Side-chain swaps in an antibody Fv against a DUF3489 protein

The target was the DUF3489 domain-containing protein from Terricaulis silvestris.

Target sequence: MAKQTAKQRKTPPKSPSSKLDQIVTALRARKGATIGQLVTLTGWQAHSVRGAMSGALKKQRGFTITSTKSGSERVYKIEGAR

Starting Fv, numbered sequentially along each chain: VH: QVQLQESGPGLVKPSETLSLTCTVSGGSISSSTYYWGWIRQPPGKGLEWIGSIFHGVLTDYNPSLKSRVTISVDTSKNQFSLKMNSMTAADTAVYYCARLDQVDDDSGNYPYSIVIDYWGQGTLVTVSS VL: QSALTQPPSVSGAPGQRVAISCTGSSANNLGGEPVHWYQQLPRTAPKLLIYGNSNRPSGVPDRFSGSQSGTSASLVITGLQPEDEADYFCQSYDDSLDALVFGTGTKVTVL

Folding the sequences together gives this model.
């Protein structure tokens, strides 16, 4: 984690919230992520990844998640940091 | 405190494959938020990002090098590695392993801004016949 | 044709102020991308000096400051000290190269 003066460090949890943090980090990357990459990243099934994006990330955390088709796969990204 | 240490050969013949390993101590390679990357610096010259890997799974490579670079993780040894094929004299450089982080900004800027917050000491790789 | 251009060198006497520019090419949008700065002391690895344009990590003296305006960023060193003699690199992201990019580097000499 990049350090700002006085900013508190985060400790990665070993719970479902650390899997959500992994998804957020991957979707905030410039290249985004496919569902397959998020499945491999989290160890969750695809429906759980999709549910996390629509529920925990979109509805609860307020992220805007967009997607574009790249070849045979759909790439998801978080648009805007708010 | 995280520390990074490169290891591998200092001399590589032209056309052969470079293989370097970075050992991470004071932190886990399986982080939920940090990336692990490689950067190089030809002697007396500037810095070039090679690529990074997130959580052992998601790789991102400099497009100028992508066709010959592979970054991978060995979680059991808390290490990550660089393989670079088809080495030439132009690849002679100091190679650094590094920890990369997304900037978390309460002002609403994108968290995707990537900074390198820890660097290894670097290892010189000379490509010579 | 580096993505980020810096002056090759700047110099100043102890106690003086020096500034280092980091300028994007016409294809690079620094206005939307934070800039980070690294100090590389002779024969050592780079070290993070400034991140997110203007933030100092713990342990970096307040005589180092950074800013960004338009397609240009600046690192300012006030009260220049002999130990500030080093190479300084800016770093950002270049959309056209699809890569993390570093500036060409600036050698600071303390007279």
């Amino acid at each position: 984690m990049a350090k700002q003066t006085a900013k508190q460090r985060k400790t990665p949890p070993k719970s479902p919230s650390s899997k959500l943090d992994q998804i957020v980090t991957a979707l905030r990357a410039r290249k985004g992520a496919t569902i397959g990459q998020l499945v491999t990243l989290t160890g969750w099934q695809a429906h759980s990844v999709r549910g996390a994006m629509s529920g925990a990330l979109k509805k609860q955390r307020g992220f805007t998640i967009t997607s574009t088709k790249s070849g045979s796969e759909r790439v998801y990204k978080i648009e805007g940091a708010r | 405190q995280v520390q990074l240490q490169e290891s591998g050969p200092g001399l590589v013949k032209p056309s052969e494959t470079l293989s370097l390993t970075c050992t991470v101590s004071g932190g886990s390679i399986s982080s939920s938020t940090y990336y692990w990357g490689w950067i190089r610096q030809p002697p007396g010259k500037g810095l070039e990002w090679i690529g990074s890997i997130f959580h052992g799974v998601l790789t991102d490579y400099n497009p100028s090098l992508k066709s010959r670079v592979t970054i991978s993780v060995d979680t059991s040894k808390n290490q990550f590695s660089l393989k670079m094929n088809s080495m030439t004299a132009a690849d002679t450089a100091v190679y650094y392993c590094a920890r990369l982080d997304q900037v978390d900004d309460d002002s609403g800027n994108y968290p995707y801004s990537i900074v390198i917050d820890y660097w290894g000491q670097g290892t010189l790789v000379t490509v010579s016949s | 044709q580096s993505a980020l251009t810096q002056p090759p060198s700047v110099s100043g006497a102890p106690g003086q102020r020096v500034a280092i520019s980091c300028t994007g090419s016409s294809a690079n949008n620094l206005g939307g991308e934070p800039v980070h700065w690294y100090q590389q002391l002779p024969r050592t690895a780079p070290k993070l000096l400034i991140y997110g344009n203007s933030n100092r990590p713990s342990g970096v003296p307040d005589r180092f400051s950074g800013s960004q305006s338009g397609t240009s960023a600046s690192l300012v060193i006030t009260g220049l000290q002999p130990e500030d003699e080093a190479d300084y690199f800016c770093q950002s992201y270049d959309d056209s190269l699809d890569a993390l990019v570093f500036g060409t580097g600036t050698k600071v000499t303390v007279l």

All structures and binding effects described here were computed, not measured.

The first variant swapped heavy-chain Ile114 to Glu in CDR-H3, and predicted binding was enhanced. Neither side chain touched the target consistently, so the benefit may have been indirect. The Fv shifted, gaining hydrogen bonds from heavy-chain Ser32 to the target's Ser18 backbone and from heavy-chain Tyr112 to target Arg28. The swap was kept.

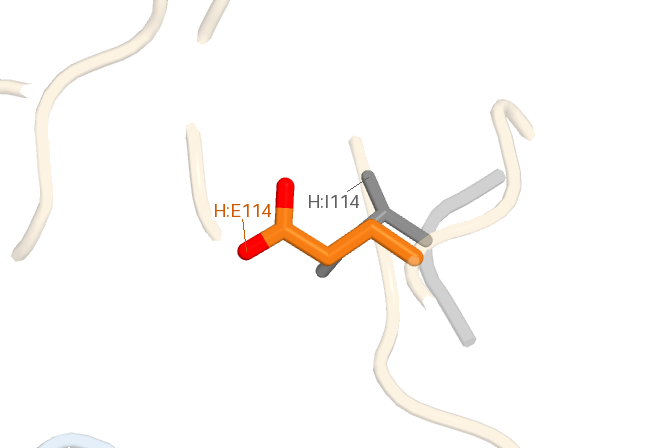
Heavy-chain Ile114 to Glu, with the old side chain gray and the new one orange; target residues, blue in close-ups, are too distant to appear here. These views use one predicted model apiece and draw its polar contacts as dashes; the discussion ignores those that don't recur across predictions.

Swapping heavy-chain Gln102 to Ser and Pro111 to Ser was predicted to be strongly unfavorable. Gln102 had hydrogen-bonded to the target's Thr25 backbone and packed against its Thr25 and Arg28, while Pro111 had rested on target Arg82. The variant could not be placed reliably and was dropped. Serine may have been too short to replace glutamine, but neither swap was tested alone.

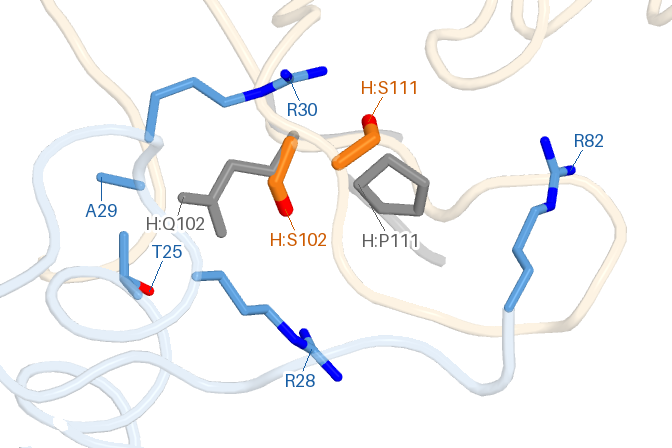
Heavy-chain Gln102 to Ser and Pro111 to Ser, overlaid on the earlier pose beside target Thr25, Arg28 and Arg82.

With heavy-chain Val115 to Ile and light-chain Pro34 to Tyr, modelled binding improved. Neither position held a lasting target contact before or after, and the pose shifted, separating heavy-chain Tyr110 from target Gly80. The contacts did not explain the gain. Both swaps were carried forward.

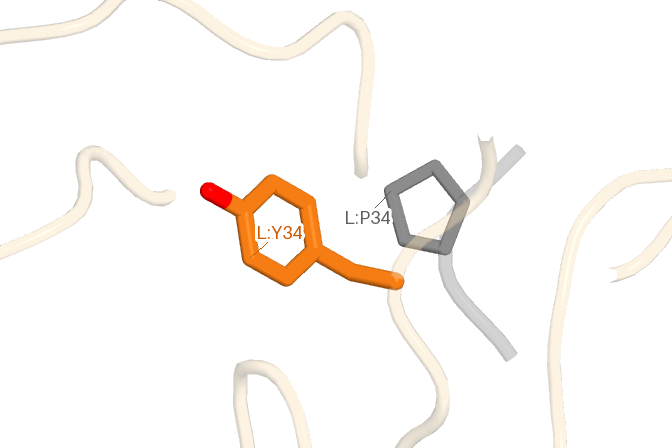
Light-chain Pro34 to Tyr, with no target residue near enough to show.

The next variant swapped heavy-chain Leu58 to Phe in CDR-H2, and predicted binding fell sharply. Leucine had lain against target Ala26 and Gln37, and the ring also reached Ala33 and Leu41. However, the Fv moved, and heavy-chain Ser32 and Gln102 each lost a hydrogen bond to the target backbone. The extra bulk probably displaced more useful contacts, and leucine stayed.

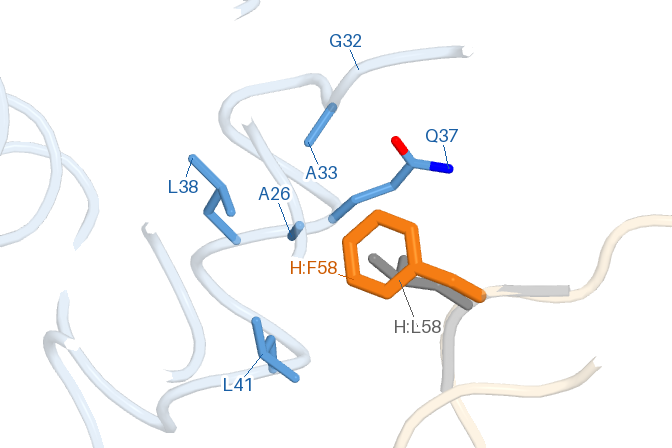
Heavy-chain Leu58 to Phe among target Ala26, Ala33, Gln37 and Leu41.

Swapping heavy-chain Tyr35 to Trp and Asp60 to Tyr was computed to be favorable. In a shifted pose, position 35 in CDR-H1 traded packing and a hydrogen bond at target Thr25 for packing at Ala29. In CDR-H2, Tyr60 maintained contact with target Lys31 and added a hydrogen bond to the target's Gly32 backbone, plausibly through its longer reach. Either swap could have been responsible, and both joined the best design so far.

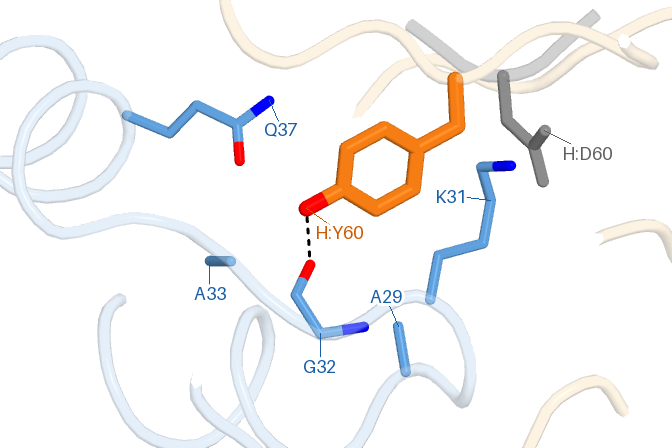
Heavy-chain Asp60 to Tyr near target Ala29, Lys31 and Gly32.

With heavy-chain Trp35 to Asn and Tyr110 to Met, predicted binding was severely impaired. The two rings had packed against target Ala29 and Phe63, respectively. No dependable pose emerged without them, suggesting that at least one supplied useful surface. The pair was discarded.

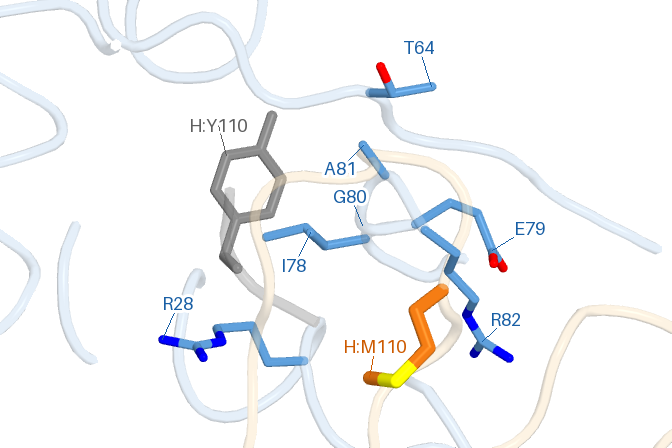
Heavy-chain Tyr110 to Met, overlaid on the earlier pose near target Arg28, Thr64 and Ile78 through Arg82.

Another variant swapped heavy-chain Ser113 to Phe, and predicted binding was roughly preserved. Serine's hydrogen bond to the target's Arg28 backbone disappeared, and the ring found no stable partner. New hydrogen bonds from heavy-chain Trp35 and Tyr112 to the target backbone may have compensated. The swap was not adopted.

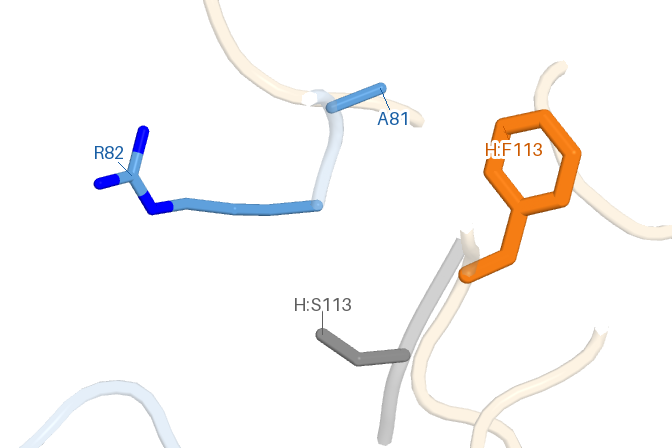
Heavy-chain Ser113 to Phe near target Ala81 and Arg82, with the old binder overlaid on the new pose.

Swapping heavy-chain Val57 to Ile and Glu114 to Asp was unfavorable for modelled binding. Ile57 added target Thr40 to the existing contact with target Leu41. Glu114 had by now settled against target Ala29 and Arg30, hydrogen-bonding to the latter's backbone, whereas Asp114 only grazed that arginine. The shorter acid may have lacked the reach, although the pose also moved. Neither swap was kept.

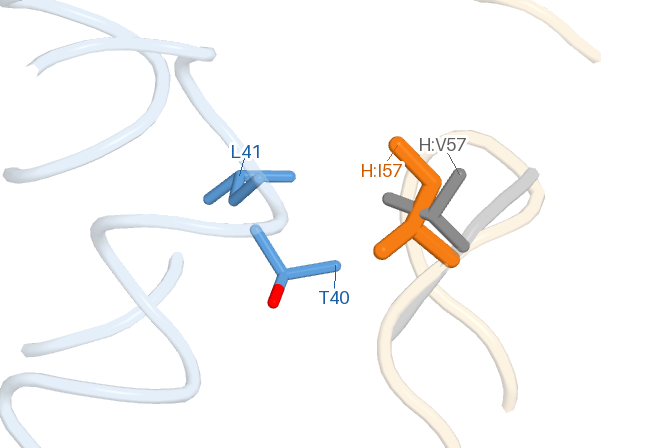
Heavy-chain Val57 to Ile beside target Thr40 and Leu41.

With heavy-chain Ser32 to Glu and Ser107 to Ala, computed binding was greatly impaired. Glu32 retained a backbone hydrogen bond to target Thr25 and added packing and a hydrogen bond at target Gln22. Position 107 remained unengaged, while heavy-chain Asn109 lost target Ala81. These contacts did not account for so large a drop, and both serines stayed.

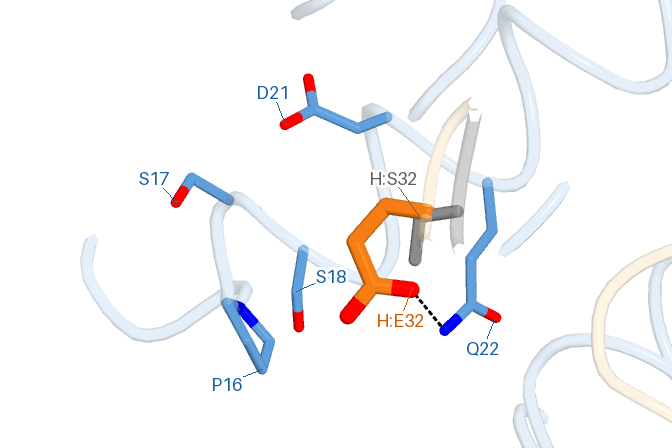
Heavy-chain Ser32 to Glu near target Ser18, Asp21 and Gln22.

A variant combining heavy-chain Ser107 to Ile and Tyr110 to His had diminished predicted binding. Ile107 found no lasting partner, and His110 merely brushed target Gly80 where tyrosine had packed against target Phe63. As the pose shifted, light-chain Asp98 also lost its backbone hydrogen bond to target Lys31. Either loss may have mattered, and the variant was set aside.

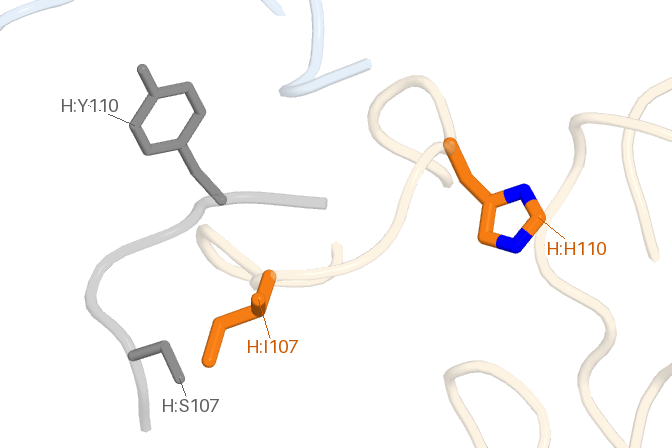
Heavy-chain Tyr110 to His and Ser107 to Ile, with the old binder overlaid on the new pose and no target residue close enough to draw.

Swapping heavy-chain Pro111 to Asp and Glu114 to Ile was predicted to be highly unfavorable. Pro111 had hardly touched target Gly80, while Glu114 had made a hydrogen bond at target Arg30 that an isoleucine side chain cannot form. That loss was a plausible cause, but the swaps came together and gave no trustworthy pose. Both were rejected.

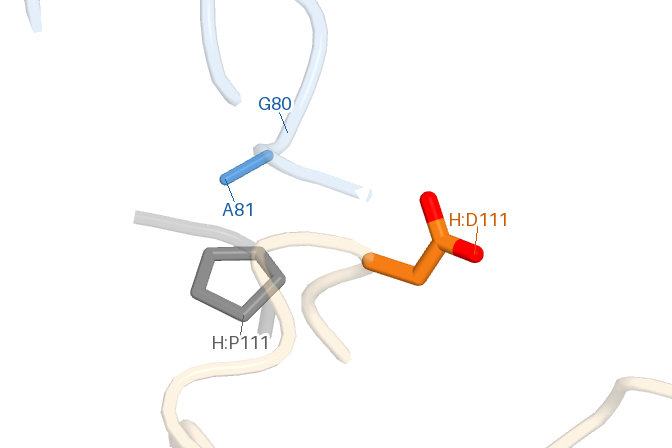
Heavy-chain Pro111 to Asp near target Gly80 and Ala81.

With heavy-chain Trp35 to Phe and Asn109 to Tyr, modelled binding was essentially preserved. Phe35 packed against target Thr25 as well as Ala29, while Tyr109 exchanged target Ala81 for a glancing contact with Arg82. The shifted pose gained a hydrogen bond from the heavy-chain Tyr61 backbone to target Lys31 but lost the salt bridge between heavy-chain Asp104 and target Arg28. Such gains and losses apparently balanced, and the best design so far was unchanged.

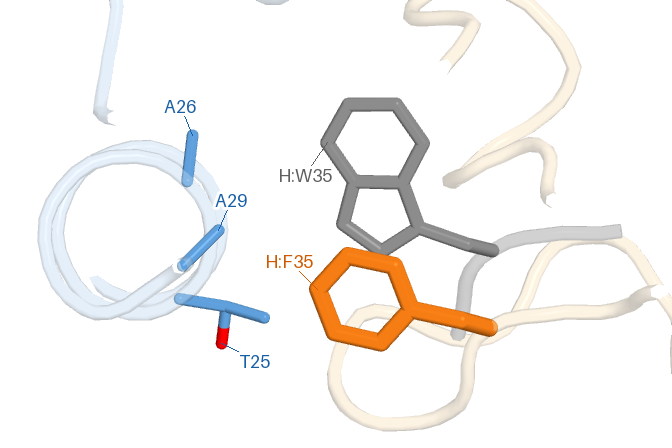
Heavy-chain Trp35 to Phe beside target Thr25, Ala26 and Ala29.

The next variant combined heavy-chain Leu58 to Met and Gly108 to Pro with light-chain Gly32 to Gln, and predicted binding was greatly diminished. Met58 kept leucine's partners and position 108 stayed unengaged, but light-chain Gln32 lost glycine's backbone hydrogen bond to target Arg82. Replacing two flexible glycines may have restricted the loops. None of the swaps was retained.

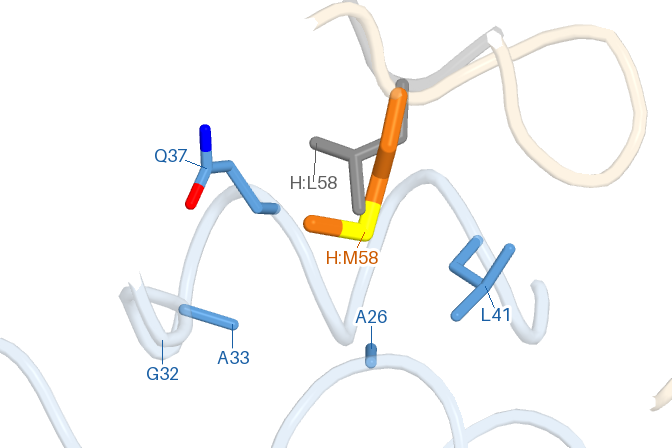
Heavy-chain Leu58 to Met near target Ala26, Gln37 and Leu41.

Swapping heavy-chain Val57 to Ser, Asp101 to Val and Glu114 to Pro was computed to be very unfavorable. Asp101 had no regular target partner, but Val57 had covered target Leu41 and Glu114 had engaged target Ala29 and Arg30. Serine offers less hydrophobic surface and proline could have distorted CDR-H3, though without a reliable pose the cause remained uncertain. The variant was dropped.

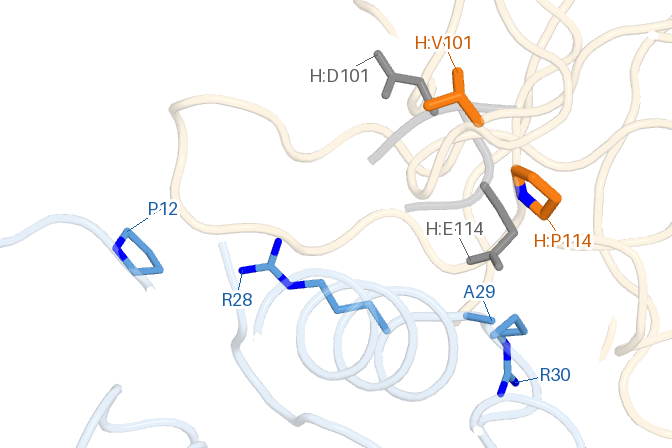
Heavy-chain Glu114 to Pro and Asp101 to Val near target Pro12, Arg28, Ala29 and Arg30.

With heavy-chain Thr33 to Ile, Gln102 to Val and Asn109 to Asp, predicted binding was heavily impaired. Position 33 still only skimmed target Thr25, and Asp109 loosened the contact with target Ala81. Val102 kept target Arg28 but lost both packing and hydrogen bonding at Thr25, and heavy-chain Asp104 lost its salt bridge as the pose moved. This again suggested, without isolating it, a need for glutamine's long polar side chain. The swaps were discarded.

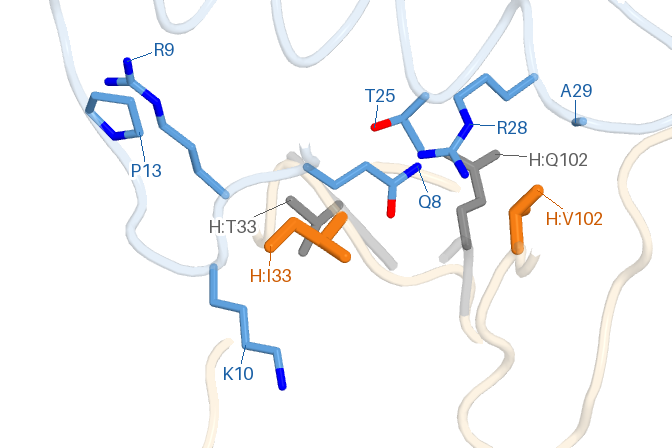
Heavy-chain Gln102 to Val and Thr33 to Ile near target Lys10, Thr25, Arg28 and Ala29.

A variant carrying heavy-chain Trp35 to His, Asn109 to Pro and Pro111 to Ser had enhanced predicted binding. His35 lightly touched target Thr25 and Ala29, Pro109 gave up target Ala81, and Ser111 grazed target Gly80 and Arg82. The benefit probably came from the altered pose, in which heavy-chain Phe54 reached target Ala26, and heavy-chain Tyr112 packed against target Arg28 and hydrogen-bonded to its backbone. All three swaps were kept, their separate effects unknown.

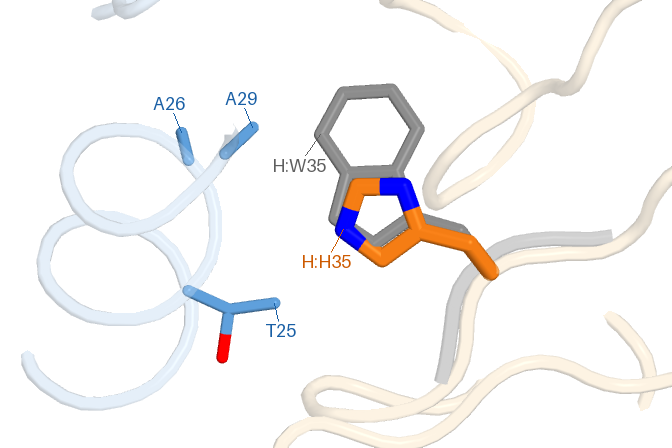
Heavy-chain Trp35 to His beside target Thr25, Ala26 and Ala29.

This variant was the best overall, with predicted binding far better than at the start. Its new residues were heavy-chain His35, Tyr60, Pro109, Ser111, Glu114 and Ile115, and light-chain Tyr34.

Final sequence: VH: QVQLQESGPGLVKPSETLSLTCTVSGGSISSSTYHWGWIRQPPGKGLEWIGSIFHGVLTYYNPSLKSRVTISVDTSKNQFSLKMNSMTAADTAVYYCARLDQVDDDSGPYSYSEIIDYWGQGTLVTVSS VL: QSALTQPPSVSGAPGQRVAISCTGSSANNLGGEYVHWYQQLPRTAPKLLIYGNSNRPSGVPDRFSGSQSGTSASLVITGLQPEDEADYFCQSYDDSLDALVFGTGTKVTVL

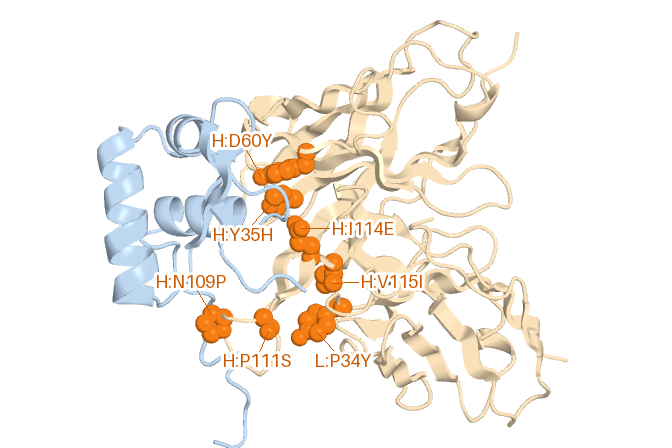
The final complex, with the target pale blue, the binder pale orange and the changed side chains as orange spheres.

The predictions favored hydrophobic and aromatic side chains against the target's helices: heavy-chain Phe54, His55 and Val57 around target Leu41, and heavy-chain Leu58 against target Gln37. They favored acids opposite its basic residues, pairing heavy-chain Asp104 with target Arg28, light-chain Glu33 and Asp95 with target Arg30, and light-chain Asp98 with target Lys31. Tyrosines added packing, with heavy-chain Tyr60 and Tyr112 on target Lys31 and Arg28, and light-chain Tyr93 and Tyr34 on target Arg30 and Arg82.

In the heavy chain, the predictions also favored the long polar Gln102 and Glu114, though only the glutamate's benefit was isolated, and they accepted several different rings at position 35. They argued against phenylalanine's bulk at position 58 and, less certainly because the swaps were combined, against replacing heavy-chain Ser32, heavy-chain Tyr110 or light-chain Gly32. Extra contacts at a swapped residue were a poor guide to predicted binding unless the rest of the interface was weighed too.